# A nanobody against the bacterial ATP synthase epsilon chain

The target is the epsilon chain of bacterial ATP synthase.

Target sequence: MFVLNLVTPEKKLVTELEVDEVIVPAHKGQLDILPGHAPLMTTLATGILKYRAKGGTELQTVVVSWGYCEVHPDGVVILAEIAESLEEIDHERAQAQVKKAKQALLDPLLESDQIEMFQHKLERAQARLEALGAQEKDTLH

Starting nanobody, numbered sequentially along the chain: QLQLVESGGGLVQAGGSMRLSCAASRNSRRYIMGWHRQAPGKQRELVAKIFAGVTIYADSVKGRFTISRDNTKNTVYLQMNSLKVEDTAVYYCAALNILTQEEYWGQGTQVTVSS

Every structure and binding outcome here is predicted, and none has been measured.

## CDR3 and CDR1 around target Y68

The first step makes the change L96F in CDR3, where the leucine only grazes target Y68. Applied to the starting design, it is predicted to be binding-neutral. The phenylalanine also just brushes Y68, and binder I98 loses its contact with target A80. The larger ring seems to find no extra surface to cover, and the starting design remains the current lead.

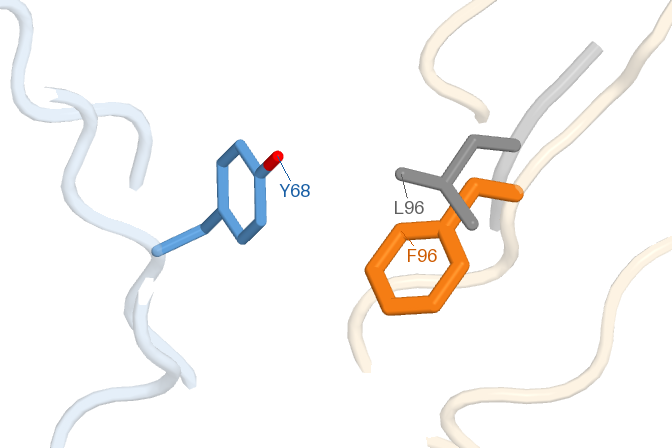
L96F beside target Y68, with the old side chain in gray, the new one in orange and target residues in blue. In every panel, a dashed line is a polar contact in that particular model; a bond that most other predictions lack is treated as absent in the text.

Next comes I98F in the same loop, where the isoleucine rests against target A80. Relative to the current lead, the change strengthens the modelled association. F98 keeps A80 and reaches target Y68 and L79 as well, although binder L99 comes away from target E81. A broad, flat ring probably covers this hydrophobic patch more fully than a compact, branched side chain. I98F is carried forward.

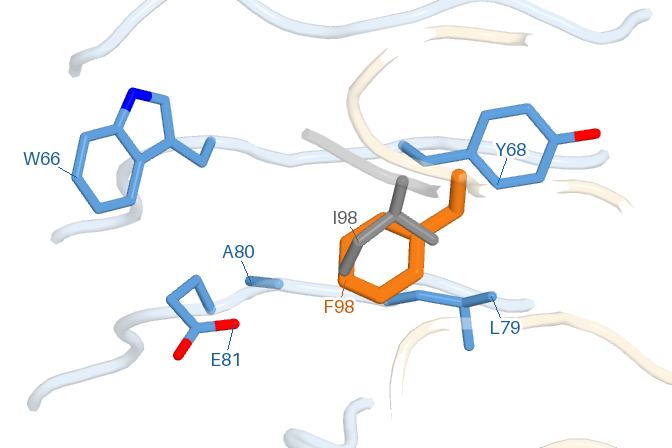
I98F among target W66, Y68, L79, A80 and E81.

In CDR1, I32Y replaces an isoleucine that lies against target Y68 and L79. The model estimates that this boosts binding. Y32 retains both contacts, and also packs against target E70 and forms a hydrogen bond to it. Tyrosine likely suits this boundary because its ring can stay on the hydrophobic patch while its hydroxyl meets the acidic edge. I32Y joins I98F in the current lead.

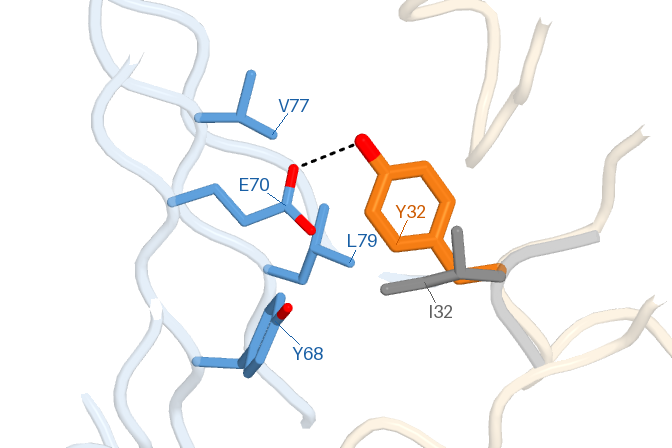
I32Y with target Y68, E70, V77 and L79.

Back in CDR3, F98K puts a lysine in place of the ring that covers target Y68, L79 and A80. This variant is predicted to bind far less tightly than the current lead. The model finds no reliable placement for it, so there are no new contacts to interpret. Plausibly, losing the ring and bringing a charge onto a largely nonpolar surface both carry a cost. F98 stays.

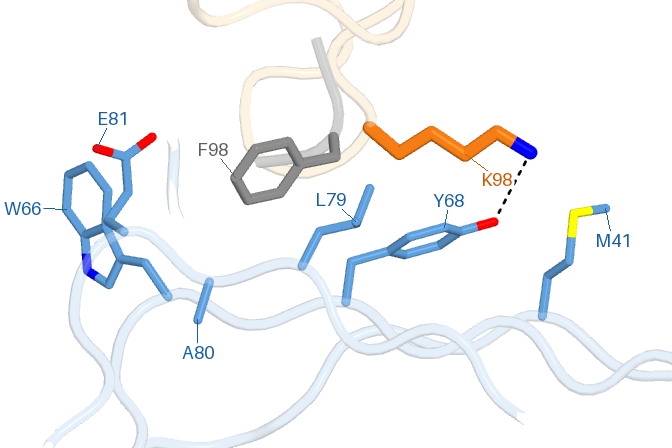
F98K among target M41, W66, Y68, L79, A80 and E81.

## The loops near target E10 and T43

R29T changes a CDR1 arginine that forms a salt bridge with target E10. In the prediction, it looks like a wash. The threonine gives up that bridge and makes only glancing contact with target P9. The ion pair may be worth little, as is common when water competes for both charges. The current lead keeps R29.

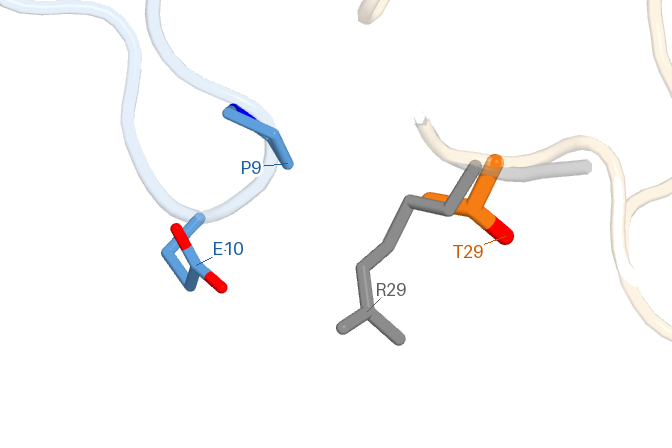
R29T near target P9 and E10.

Q101I alters a CDR3 glutamine that leans on target T43 and Y68. Applied to the current lead, it is computed to be neutral for binding. Isoleucine touches the same residues, which suggests that this contact does not depend on the glutamine's amide and gains little from a more hydrophobic side chain. Q101 is retained.

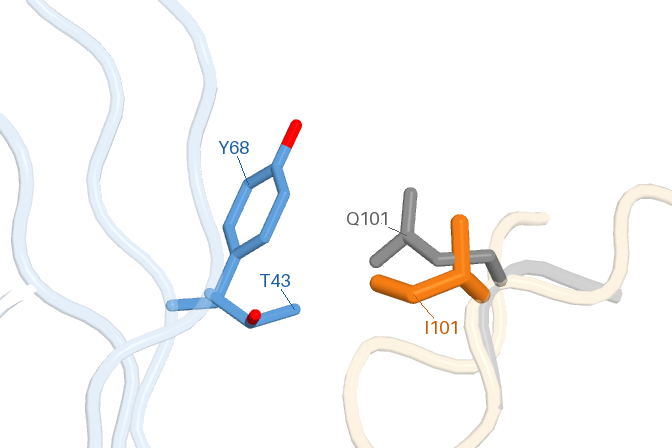
Q101I beside target T43 and Y68.

## CDR2 across the target's strands

V54W replaces a CDR2 valine seated against N5, V7 and V77 on the target's strands. Relative to the current lead, it greatly weakens the predicted association. The tryptophan keeps those contacts and even adds a hydrogen bond to N5. Elsewhere, however, binder A52 shifts from target V7 to P9, and the salt bridge from binder framework residue K62 to target D74 disappears. The bulky ring may be accommodated only by disturbing how the rest of the nanobody sits. V54 stays.

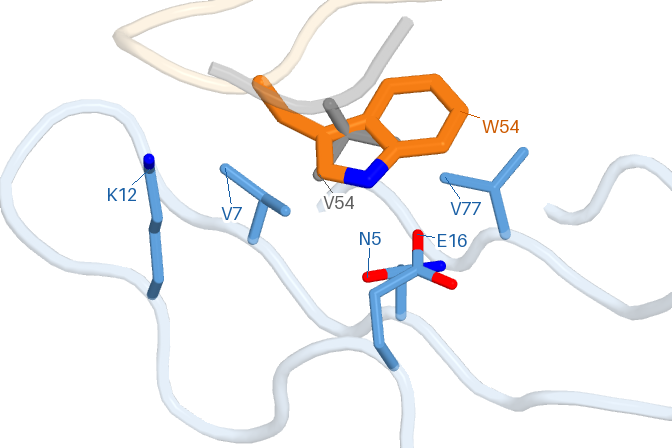
V54W with target N5, V7, K12, E16 and V77.

Nearby, F51L changes the CDR2 ring that spans target V7, T8, P9 and L79. By the model's estimate, binding diminishes. Leucine holds on to L79 alone, and a new contact between binder F98 and target P9 does not make up the difference. Phenylalanine appears to have the reach to cover both L79 and the stretch from V7 to P9, and it is kept.

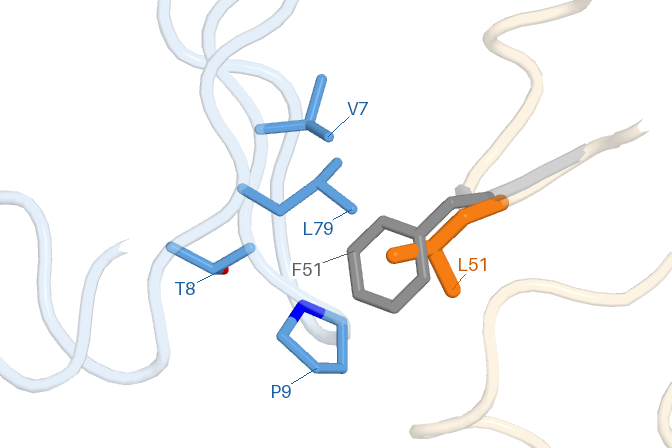
F51L against target V7, T8, P9 and L79.

K49W replaces the CDR2 lysine that forms a salt bridge with target E70. The variant is expected to bind much less tightly than the current lead, and no dependable complex emerges for it. Tryptophan cannot pair with the glutamate's charge and may also crowd its neighbours, but this step cannot separate those explanations. K49 remains.

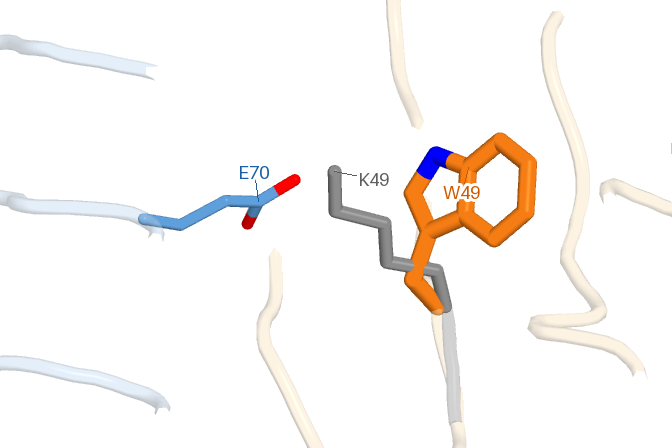
K49W near target E70, with the variant laid onto the earlier design's pose.

Further along CDR2, I56L swaps an isoleucine touching target H72 for its isomer. Checked computationally, the two come out about even. Leucine still meets H72, while binder V54 loses contact with target V77. Either aliphatic shape seems adequate here, and the current lead keeps I56.

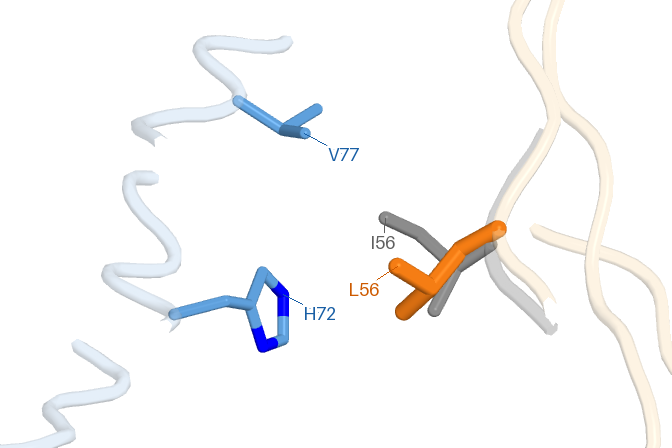
I56L beside target H72 and V77.

## The surfaces around target A80 and V7

F98L substitutes leucine for the CDR3 ring lying over target Y68, L79 and A80. Applied to the current lead, the change disfavors binding in the model. L98 reaches Y68 and L79 but misses A80, while binder L99 regains target E81. Taken with the original isoleucine, this suggests that an aliphatic side chain is workable here but fills the site less well than the ring. F98 is retained.

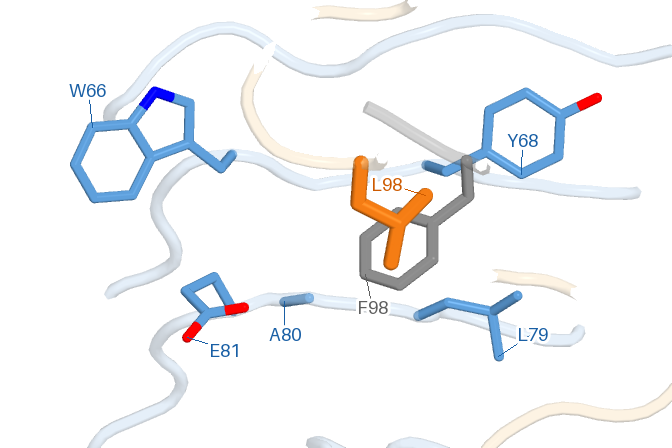
F98L among target W66, Y68, L79, A80 and E81.

In CDR2, A52L enlarges an alanine that touches target V7. Compared with the current lead, the predicted association is far weaker, and the model cannot settle on a bound arrangement. One possibility is that leucine's forked end fits poorly against the target here, though there are no contacts to confirm it. The change is dropped.

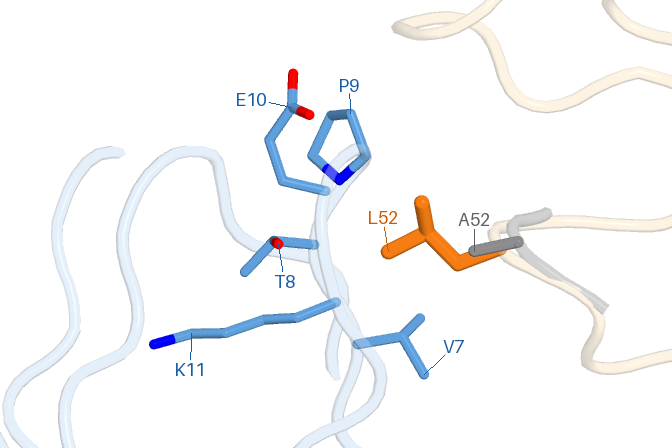
A52L near target V7, T8, P9, E10 and K11, with the variant superposed on the earlier design's pose.

F98S puts a serine at the CDR3 position that contacts target Y68, L79 and A80. This variant is computed to bind far more loosely than the current lead, with no trustworthy placement on the target. A small polar side chain would presumably leave the hydrophobic patch uncovered. Together with lysine, it points to a need for nonpolar bulk at this position, and F98 stays.

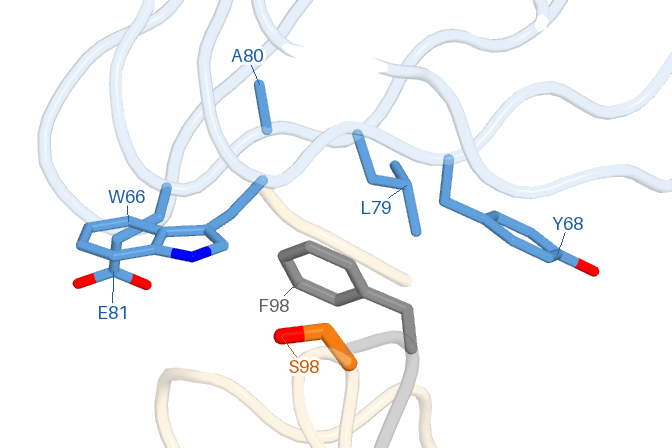
F98S among target W66, Y68, L79, A80 and E81, with the variant laid onto the earlier design's pose.

A52M returns to the CDR2 alanine beside target V7, now with methionine. In the prediction, it looks like an upgrade. M52 keeps V7 and extends to target P9, K11 and K12. Since leucine is of similar size, shape is the likelier explanation: an unbranched, flexible chain can probably follow the surface, lying along the proline and the hydrocarbon stems of the lysines, where a branched one cannot. A52M is carried forward with I32Y and I98F.

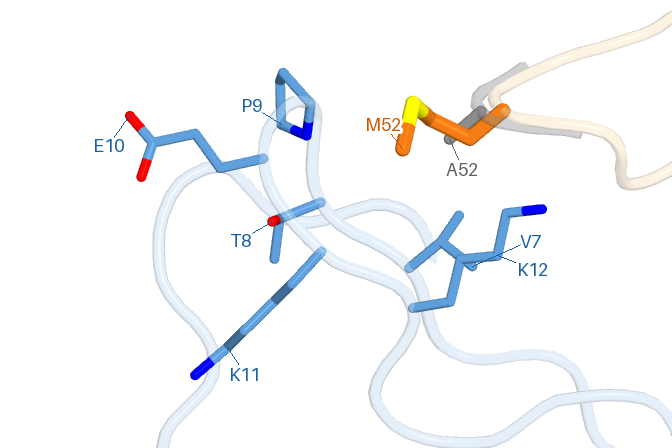
A52M with target V7, T8, P9, E10, K11 and K12.

## CDR2 near target P9 and H72

F51S exchanges the CDR2 ring on target V7, T8, P9 and L79 for a serine. Applied to the current lead, it is predicted to disfavor binding strongly, and it yields no convincing complex. The trend from phenylalanine through leucine to serine suggests that the less nonpolar surface this position offers, the more the interface suffers. F51 is kept.

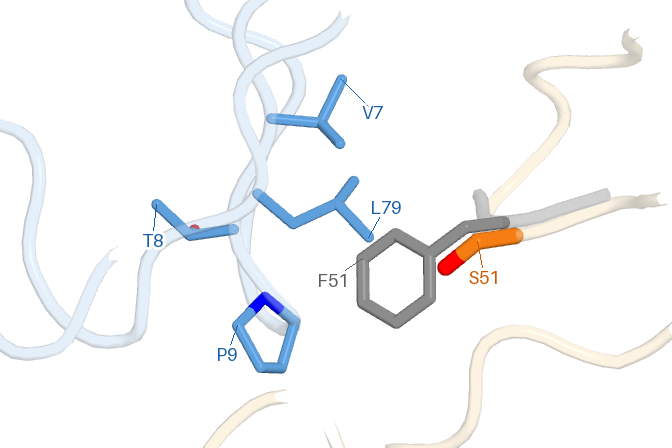
F51S with target V7, T8, P9 and L79.

I56L is now tried in the lead carrying M52, where the binder's isoleucine touches both H72 and V77 of the target. Relative to that lead, the modelled association is essentially unaltered. Leucine keeps only H72, and binder V54 loses target V77. The hydrogen bonds from binder R29 to the backbone of target P9 and from binder Y32 to target E70 also go. The contacts do not explain why these losses cost so little, which is a reason not to credit Y32's benefit to its hydrogen bond alone. I56 stays.

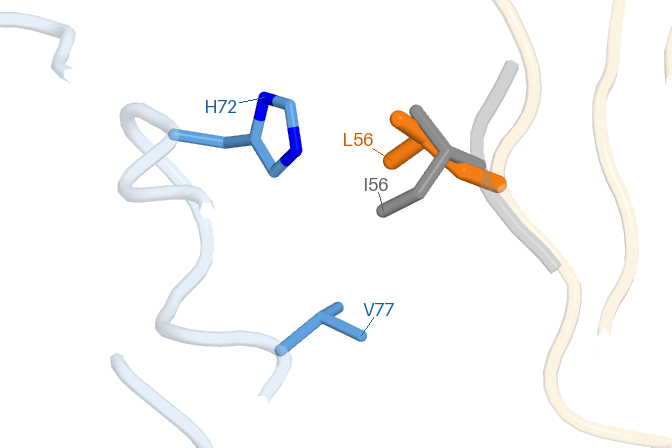
I56L in the M52 background, beside target H72 and V77.

## The whole interface

The best design overall carries I32Y, A52M and I98F. It is predicted to bind far better than the starting nanobody, and its interface is modelled with confidence.

Final sequence: QLQLVESGGGLVQAGGSMRLSCAASRNSRRYYMGWHRQAPGKQRELVAKIFMGVTIYADSVKGRFTISRDNTKNTVYLQMNSLKVEDTAVYYCAALNFLTQEEYWGQGTQVTVSS

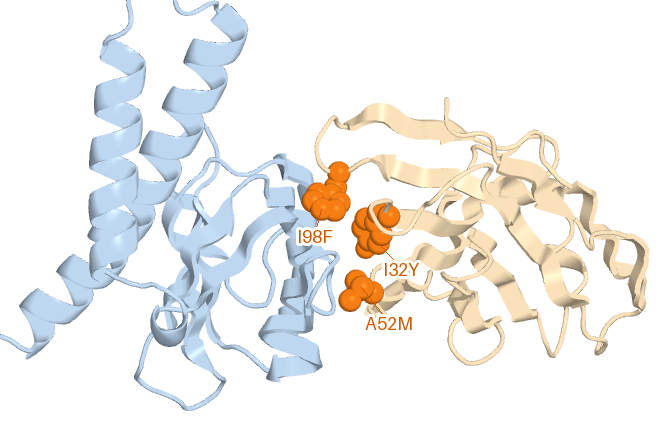
The final complex, with the target in pale blue, the binder in pale orange and the side chains that differ from the start as orange spheres.

The predictions favor a binder that covers the target's hydrophobic surface at V7, P9, Y68, L79 and A80 with aromatic rings. Phenylalanine is the best residue tried at binder positions 51 and 98, and tyrosine is preferred to isoleucine at 32, where that surface meets target E70. They also favor a long, unbranched methionine at binder position 52, reaching toward target K11 and K12, along with a compact valine at 54 and a lysine at 49 to pair with target E70.

Binder positions 29, 56, 96 and 101 tolerate the substitutions tried, with no predicted gain. The changes to avoid are leucine and especially serine at 51 or 98, lysine at 98, the branched leucine at 52, and tryptophan at 49 or 54. In these models, added hydrophobic bulk appears to help only where its shape matches the target surface beneath it.